Antibody design against Enterocin A Immunity

A glutamate on one of the helices of Enterocin A Immunity, a Streptococcus protein, faces both chains of the antibody Fv studied here. Around it lie small nonpolar side chains, several polar or charged groups and two short stretches of loop. All structures and binding outcomes below are computed, and none comes from an experiment.

Target sequence: MAQGTLEKEILSLTAQLSELLIAHNYREAYTIAGTLNSKLKGDMVIALPIDQIREIQTQLRIYYRQNEKLNTISQSMYGTGKRLAALV

Starting design: VH: QVQLVESGPEMRKPGESLKISCKTSGYTFTNHFLAWVRQLPGKGLQWMGIIYPKTSYTRYHPSVQGHVTMSTDSSLTTAYLQWSSLKASDTGIYYCARQGNSSSYPTLFDSWGQGTLVTVSS VL: DIQLTQSPDSLAVSLGERATINCKSSQSLPPFSSSISFLAWYQHKSGQPPKLLFFWTDDRASGVSDRFSGSGSGTDFTLTIDNLQAEDVALYYCQHFSVNSRNFGQGTKLEIK

Predicted starting complex, target first:
């Protein structure tokens, strides 16, 4: 029960992150990525949609290349993206 | 409190242009995707595309790509759907719908307009 | 692209009985856990806009009667309406949402027998 609720939250946040990145709303994407990162646990077992994870990674690479002078934001989101990819 | 109010019924002939509207209220217009969903005669619901007002990002369903244009005016909190050249096969009911965000039903269509009937005939 | 096929296309059920509507996806829907998938259900009554009923397969939207329940996983999903009431007459749609798509099933018409 508690794992199912956290899993739904992570899946919802992952979907939102991918859509916000696609829409280039990076301020809201950063907020969602931070929330998502705070909920990911090191021993977590969760099945994540590979197409959403691929899209997140693609958009983060684009964002990072365009915004290197804002490295704190890009590094935080990139770290969250890597954690999501490790769970797939 | 969230409301989406669509423009009234339209009658047109094939080849004519049309722009219908979806006036929103009760939420921060630029913080939500907005979708257009149609129902053609004898068919079910069919999503047509989504638009993100803050950035003007759009995504169209392949079946309407190049045939319709979605746009918004954030100062009027209004979304638009337009055709430059209508076909008889465009006859149907057109709904706008708000996509939820983190404070509602994320990624789902949680608020809908009442629908605009578009009739295209000779 | 993921296609959704509902069954039956229409059904008639007596008042007070149980209605069952099925939705089958062309591919297994993520996440692949038994109770959680990117699948929603909508009710569309004549003359009204569609209304969200369920999301994540089995999460009920606010204001939806507990007579409605959702279940399923993988490729097979079900909406169940117990103790059918006259106000439940409507078209019902399943929907899958993903990065690129918000596809609906073709709909199931529910009538009173």
């Amino acid at each position: 029960m508690a794992q199912g609720t956290l899993e739904k939250e992570i899946l919802s946040l992952t979907a939102q992150l991918s859509e916000l990145l696609i829409a280039h709303n990076y301020r809201e994407a950063y907020t969602i990525a931070g929330t998502l990162n705070s909920k990911l646990k090191g021993d977590m077992v969760i099945a994540l949609p590979i197409d959403q994870i691929r899209e997140i990674q693609t958009q983060l690479r684009i964002y990072y290349r365009q915004n290197e002078k804002l490295n704190t934001i890009s590094q935080s989101m990139y770290g969250t993206g890597k954690r999501l990819a490790a769970l797939v | 409190q969230v409301q989406l109010v669509e423009s009234g019924p339209e009658m047109r002939k094939p080849g004519e242009s049309l722009k219908i509207s979806c006036k929103t209220s009760g939420y921060t217009f630029t913080n939500h995707f907005l979708a257009w969903v149609r129902q053609l005669p004898g068919k079910g619901l069919q999503w047509m595309g989504i638009i993100y007002p803050k950035t003007s990002y759009t995504r169209y369903h392949p079946s309407v790509q190049g045939h319709v244009t979605m746009s918004t005016d954030s100062s009027l909190t209004t979304a638009y759907l337009q055709w430059s050249s209508l076909k008889a096969s465009d006859t149907g009911i057109y709904y706008c719908a708000r996509q939820g965000n983190s404070s509602s039903y994320p990624t789902l269509f949680d608020s809908w307009g009442q629908g605009t009937l578009v009739t295209v005939s000779s | 692209d993921i296609q959704l096929t509902q069954s039956p296309d229409s059904l008639a059920v007596s008042l007070g009985e149980r209605a069952t509507i099925n939705c089958k996806s062309s591919q297994s829907l993520p996440p692949f856990s038994s109770s959680i998938s990117f699948l929603a259900w909508y009710q569309h009554k004549s003359g009204q806009p569609p209304k969200l009923l369920f999301f994540w397969t089995d999460d009920r939207a606010s204001g939806v009667s507990d007579r409605f329940s959702g279940s399923g996983s993988g490729t097979d999903f079900t909406l169940t309406i117990d103790n059918l009431q006259a106000e439940d007459v409507a078209l019902y749609y399943c929907q899958h949402f993903s990065v690129n798509s918000r596809n609906f099933g073709q709909g199931t018409k529910l009538e009173i027998k």

Numbering is sequential along each chain. Binder residues are marked VH or VL, and unmarked contact partners belong to the target. Each variant is compared with the parent, the best design so far.

At the start, the glutamate, Glu19, forms a hydrogen bond with VH Gln99 and a salt bridge with VL Arg102. CDR-H2 covers the target from Ile22 to Asn25, while CDR-L1 and CDR-L2 meet it around Lys8 and Leu11.

What happens in CDR-H2 with tryptophan in place of VH Tyr52 and methionine in place of VH Tyr57?

Result: The variant scores below the parent. VH Tyr52 packs against Ala23 and Asn25 and hydrogen-bonds to the latter, while VH Tyr57 rests on Ile22 and Ala23. The variant has no dependable pose. Losing the hydroxyl at VH 52 may matter, but the mutations cannot be separated.

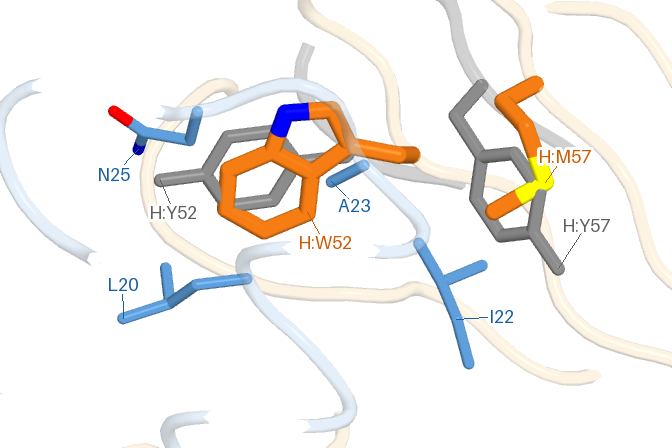
Tryptophan at VH 52 and methionine at VH 57 near target Ile22, Ala23 and Asn25, with old side chains gray, new ones orange and target residues blue. Here and below, any dashes link polar atoms that lie close in one sampled model; the text follows the consensus of the predictions, so the two can differ.

What about leucine in place of both VH Gln99 and VL Phe38?

Result: Predicted binding is weaker. VH Gln99, in CDR-H3, hydrogen-bonds to Glu19, and VL Phe38, in CDR-L1, lies against Leu11. The new pose is uncertain, but a leucine side chain cannot donate a hydrogen bond to a carboxylate.

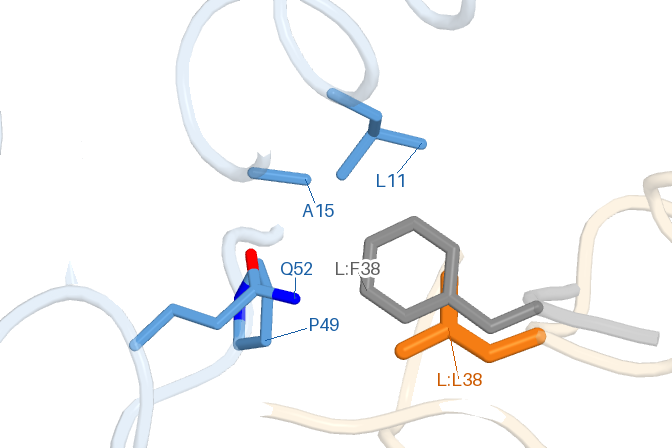
Leucine at VL 38 with target Leu11, Ala15, Pro49 and Gln52.

How does the design fare with leucine in place of VH Tyr52 and isoleucine in place of VL Pro30?

Result: The pair is predicted to diminish binding, and no reliable pose emerges. Leucine lacks the ring and hydroxyl that VH Tyr52 offers Asn25. VL Pro30 packs against Pro49 and may also stiffen CDR-L1, so either loss could be responsible.

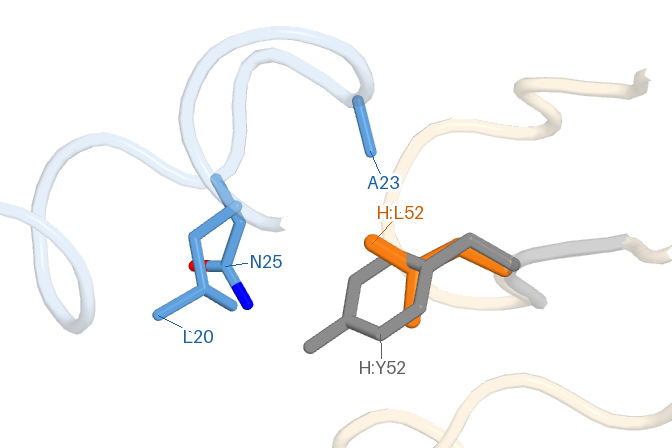
Leucine at VH 52 with target Leu20, Ala23 and Asn25.

What follows from asparagine in place of VH Lys54 and isoleucine in place of VH Tyr57?

Result: The variant scores about level with the parent, which stays. VH Lys54 only grazes Asn25, and asparagine makes no lasting contact. Isoleucine packs on Ala23 and His24 instead of Ile22 and Ala23, suggesting that VH 57 can manage without a ring.

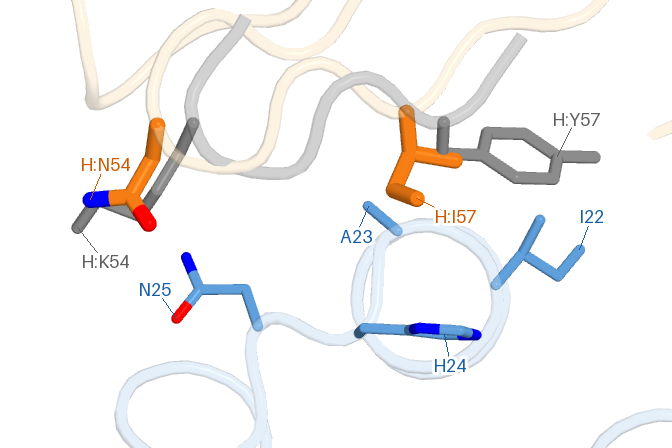
Asparagine at VH 54 and isoleucine at VH 57 with target Ile22, Ala23, His24 and Asn25.

How does CDR-H3 respond to valine in place of VH Gln99 and serine in place of VH Tyr105?

Result: This variant is predicted to bind more weakly, and its pose is unresolved. VH Tyr105 has no steady target contact, so the likelier cost is the glutamine's hydrogen bond to Glu19, although the tyrosine could support the loop's shape.

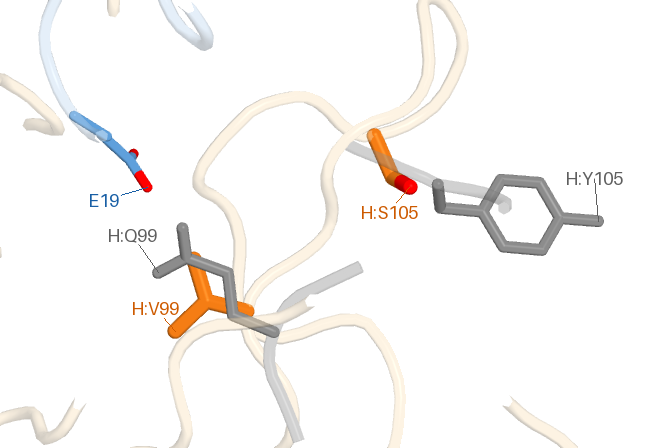
Valine at VH 99 and serine at VH 105 with target Glu19.

What does phenylalanine in place of VL Arg102 do?

Result: It scores below the parent. This CDR-L3 arginine forms the salt bridge to Glu19, and without it the complex cannot be placed reliably. As the only mutation, it carries the blame, probably because an uncharged ring leaves the carboxylate without its positive partner.

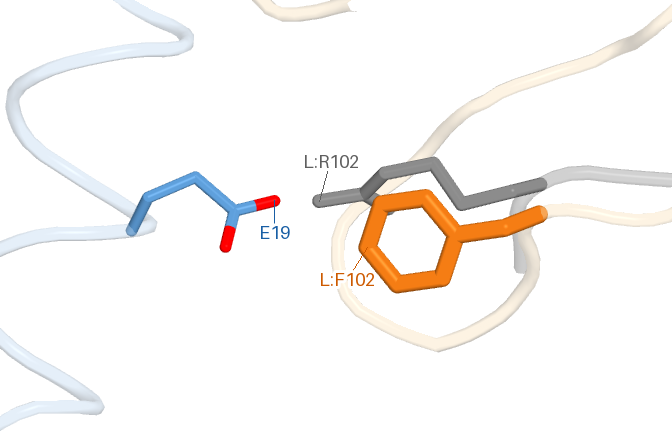
Phenylalanine at VL 102 with target Glu19.

What if the design has arginine in place of VH Gln99 and tyrosine in place of VL Phe38?

Result: Binding is predicted to weaken, with no trustworthy pose. Arginine could in principle pair with Glu19, but it is longer than glutamine and may crowd VL Arg102. The tyrosine also adds a hydroxyl to a ring that packs on nonpolar Leu11, so the cause stays open.

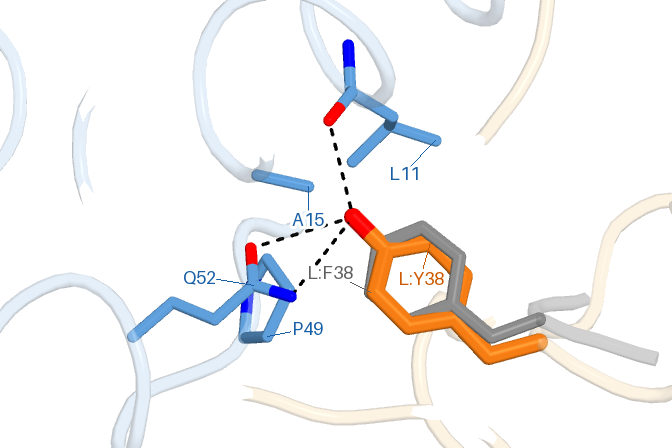
Tyrosine at VL 38 with target Leu11, Ala15, Pro49 and Gln52.

What is the effect of leucine in place of VL Phe38 alone?

Result: Predicted binding is essentially unchanged, and the parent stays. The packing on Leu11 gives way to a faint touch on Gln52. Since this is tolerated, the earlier double-leucine result points toward the loss of VH Gln99.

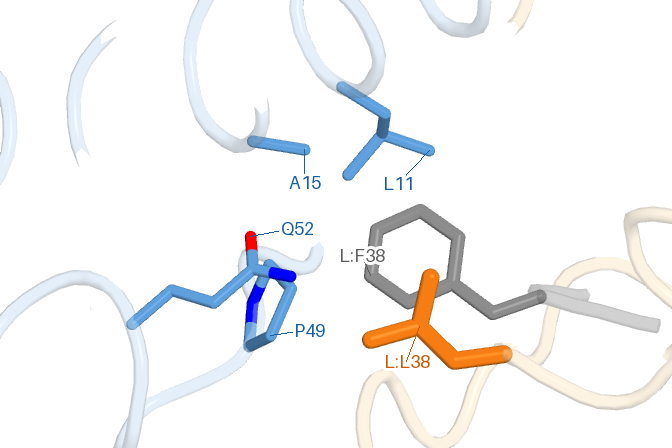
The lone leucine mutation at VL 38 with target Leu11, Ala15, Pro49 and Gln52.

What comes of isoleucine in place of VH Tyr57 and valine in place of VH Pro106?

Result: The variant scores above the parent and replaces it. Isoleucine again sits on Ala23 and His24. In CDR-H3, proline only brushes Ser12, whereas valine packs against Gln16. VH Thr55 also gains packing on His24, and VL Val99 a backbone hydrogen bond to Asp51. The earlier level result with isoleucine hints that valine contributes, but neither is tested alone.

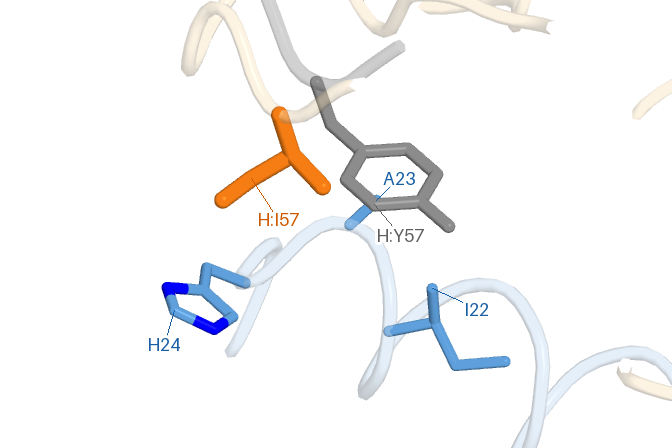
Isoleucine at VH 57 with target Ile22, Ala23 and His24.

What happens with arginine in place of VH Phe33 and methionine in place of VL Phe32?

Result: The variant is predicted to bind far more weakly, and it finds no convincing pose. VH Phe33, in CDR-H1, packs on Glu19 and Ala23, while VL Phe32 packs on Leu11 and Pro49. A flexible, charged arginine may be a poor substitute for a flat ring against alanine, even with glutamate nearby.

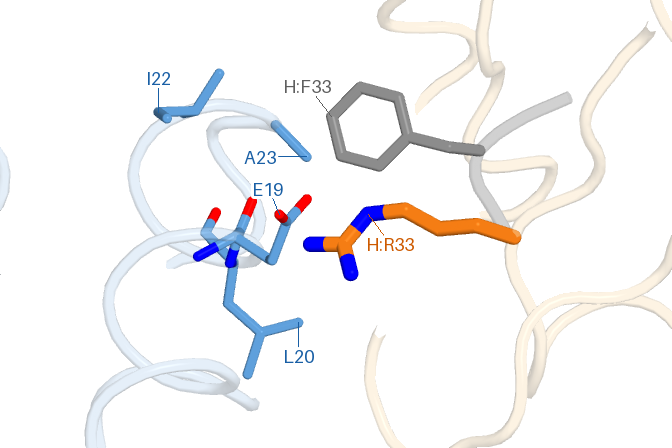
Arginine at VH 33 with target Glu19, Leu20, Ile22 and Ala23.

What about leucine in place of VH Tyr52 and tryptophan in place of VH Ser102?

Result: This pair scores far below the parent, leaving the pose in doubt. The hydroxyl that bonds to Asn25 is again removed. VH Ser102 makes only slight contact with Gln16 in this parent, and a bulky indole may not fit that part of CDR-H3.

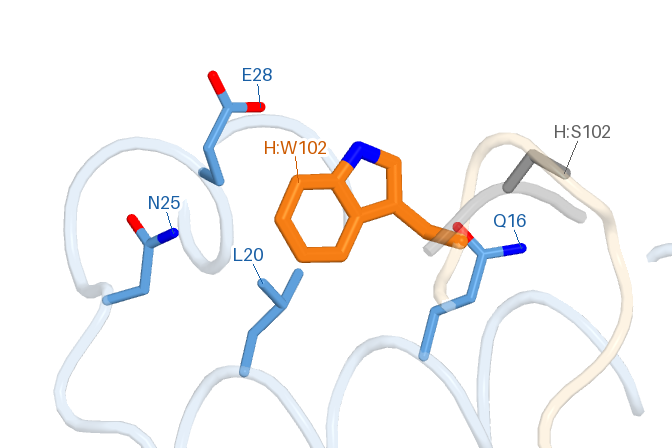
Tryptophan at VH 102 with target Gln16, Leu20, Asn25 and Glu28.

How does the design respond to tryptophan in place of VH Thr107 and lysine in place of VL Ser98?

Result: Together they are predicted to diminish binding. The original residues hardly reach Ala15 and Asp51, respectively. Tryptophan packs on Ala15, Glu19 and Gln52 and hydrogen-bonds to Glu19, lysine forms a salt bridge with Asp51, and VL Phe32 gains Ala47. However, VL Phe97 loses its packing on Glu19, and VL Val99 its packing and backbone bond with Asp51. The larger side chains seem to displace useful CDR-L3 contacts.

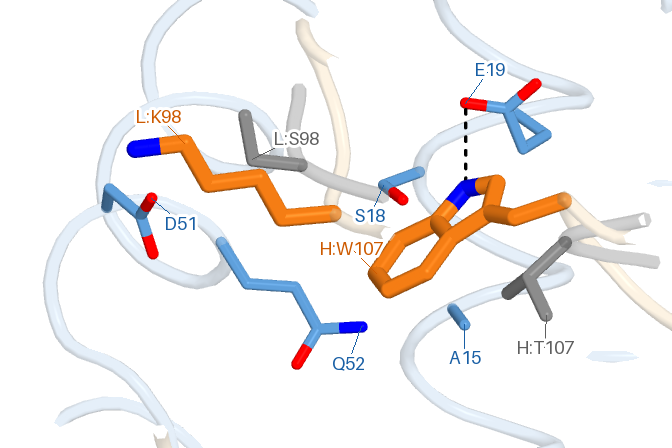
Tryptophan at VH 107 and lysine at VL 98 with target Ala15, Glu19, Asp51 and Gln52.

What does histidine in place of both VH Ile57 and VL Phe97 do?

Result: Predicted binding is much weaker, and no pose is secure. VH Ile57 packs on Ala23 and His24, and VL Phe97 on Glu19. The more polar histidine may serve poorly in one or both packing roles.

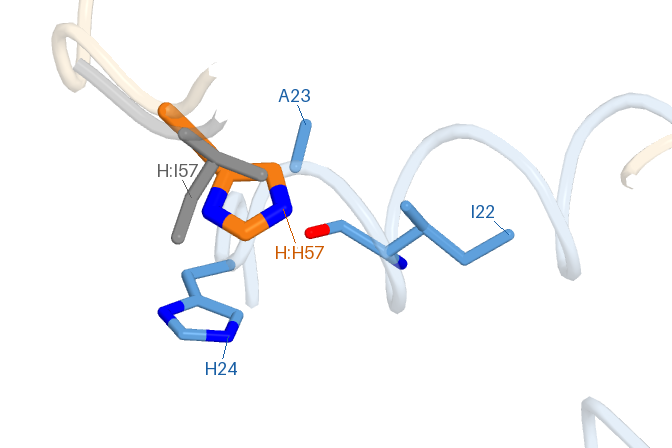
Histidine at VH 57 with target Ile22, Ala23 and His24.

What is the effect of threonine in place of VL Phe32?

Result: The variant is predicted to bind more tightly and becomes the parent. Phenylalanine packs on Leu11 and Pro49, while threonine has no steady target contact, so the contacts do not explain the gain. The ring is evidently dispensable, which casts suspicion on VH Arg33 in the earlier pair.

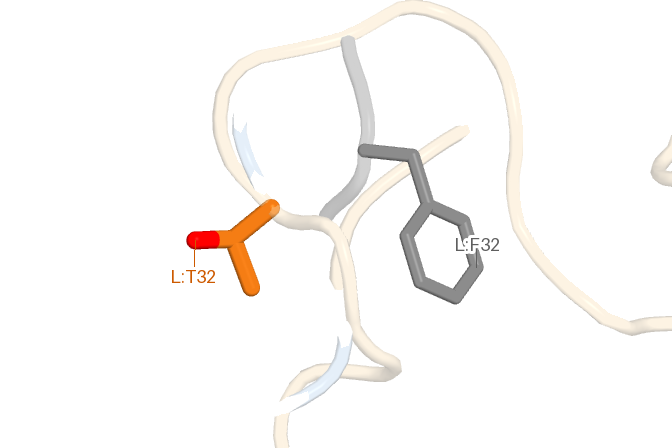
Threonine at VL 32, with the old binder superposed on the new pose and no target residue near enough to draw.

What follows from glutamine in place of VH Arg59 and lysine in place of VL Phe38?

Result: The variant scores well below the parent, a large drop, and lacks a credible pose. VH Arg59, in CDR-H2, packs on Ile22 and forms a salt bridge with Glu55, which neutral glutamine cannot do. VL Phe38 now packs on Pro49, a nonpolar surface that probably suits lysine poorly. Either mutation could be responsible.

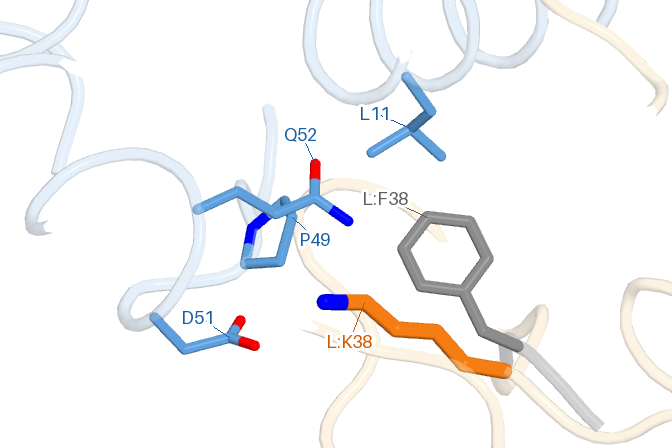
Lysine at VL 38, with the variant superposed on the parent's pose, near target Leu11, Pro49, Asp51 and Gln52.

What about isoleucine in place of VH Val106?

Result: This mutation is predicted to weaken binding. Valine packs on Ala15 and Gln16, but isoleucine keeps only Gln16, although VH Ile57 gains Ile22. One extra carbon appears to spoil a close fit against the helix.

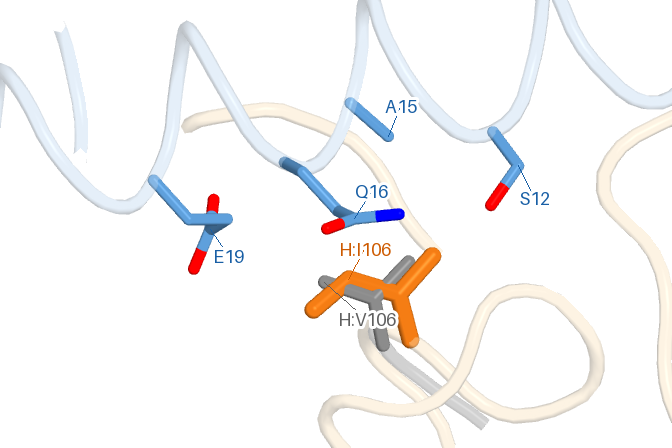
Isoleucine at VH 106 with target Ser12, Ala15, Gln16 and Glu19.

What happens with glycine in place of VH Ser103 and asparagine in place of VL Ser33?

Result: The pair is predicted to boost binding and is carried forward. The backbone hydrogen bond from VH 103 to Ser12 fades to a slight touch, while VL 33 just skims Ala47 before and after. The gains lie nearby: VH Asn101 makes a backbone hydrogen bond with Gln16, and VL Pro31 packs on Leu48 and Pro49. The loops may settle better, though neither mutation can be credited alone.

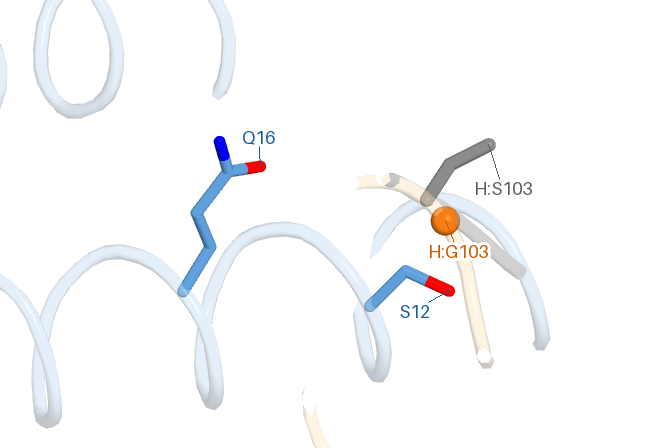
Glycine at VH 103 with target Ser12 and Gln16.

How does the design fare with arginine in place of VH Ser104 and threonine in place of VL Val99?

Result: It scores about the same as the parent, which is kept. VH 104 loses its backbone hydrogen bond to Ser12 and has no lasting contact, while VH Val106 gains packing on Ser12. Threonine, shaped much like valine, preserves the backbone bond to Asp51 and the packing on Asp51, Gln52 and Glu55.

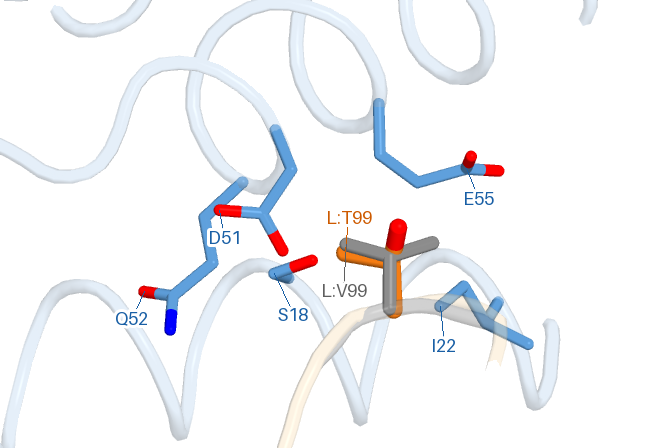
Threonine at VL 99 with target Ser18, Ile22, Asp51, Gln52 and Glu55.

The best design overall carries VH Ile57, Gly103 and Val106 with VL Thr32 and Asn33. It scores far above the starting design, and its interface is predicted with confidence.

Final design: VH: QVQLVESGPEMRKPGESLKISCKTSGYTFTNHFLAWVRQLPGKGLQWMGIIYPKTSITRYHPSVQGHVTMSTDSSLTTAYLQWSSLKASDTGIYYCARQGNSGSYVTLFDSWGQGTLVTVSS VL: DIQLTQSPDSLAVSLGERATINCKSSQSLPPTNSSISFLAWYQHKSGQPPKLLFFWTDDRASGVSDRFSGSGSGTDFTLTIDNLQAEDVALYYCQHFSVNSRNFGQGTKLEIK

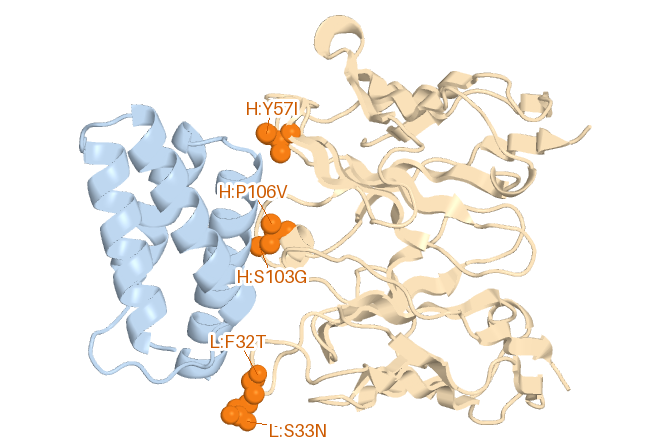
The final complex, with the target pale blue, the binder pale orange and side chains that differ from the start as orange spheres.

The predictions favor a binder that surrounds target Glu19, with arginine at VL 102 for charge, glutamine at VH 99 for a hydrogen bond, and phenylalanines at VH 33 and VL 97 for packing. Toward the end of that helix, they favor VH Tyr52 against Asn25, isoleucine at VH 57 on Ala23 and His24, and VH Arg59 paired with Glu55. Apart from VL Arg102, these preferences rest on paired mutations.

Against Ala15 and Gln16, valine is preferred to isoleucine at VH 106, with CDR-H3 backbone bonds to Ser12 and Gln16 alongside. The best design also keeps nonpolar CDR-L1 residues on Leu11 and Pro49, VL Asp59 paired with Lys8, and a compact branched residue at VL 99 by Asp51, while VL 32 does better as threonine than as phenylalanine. The predictions argue against removing the polar partners of Glu19, putting charge on nonpolar packing surfaces, or adding bulk that displaces established contacts.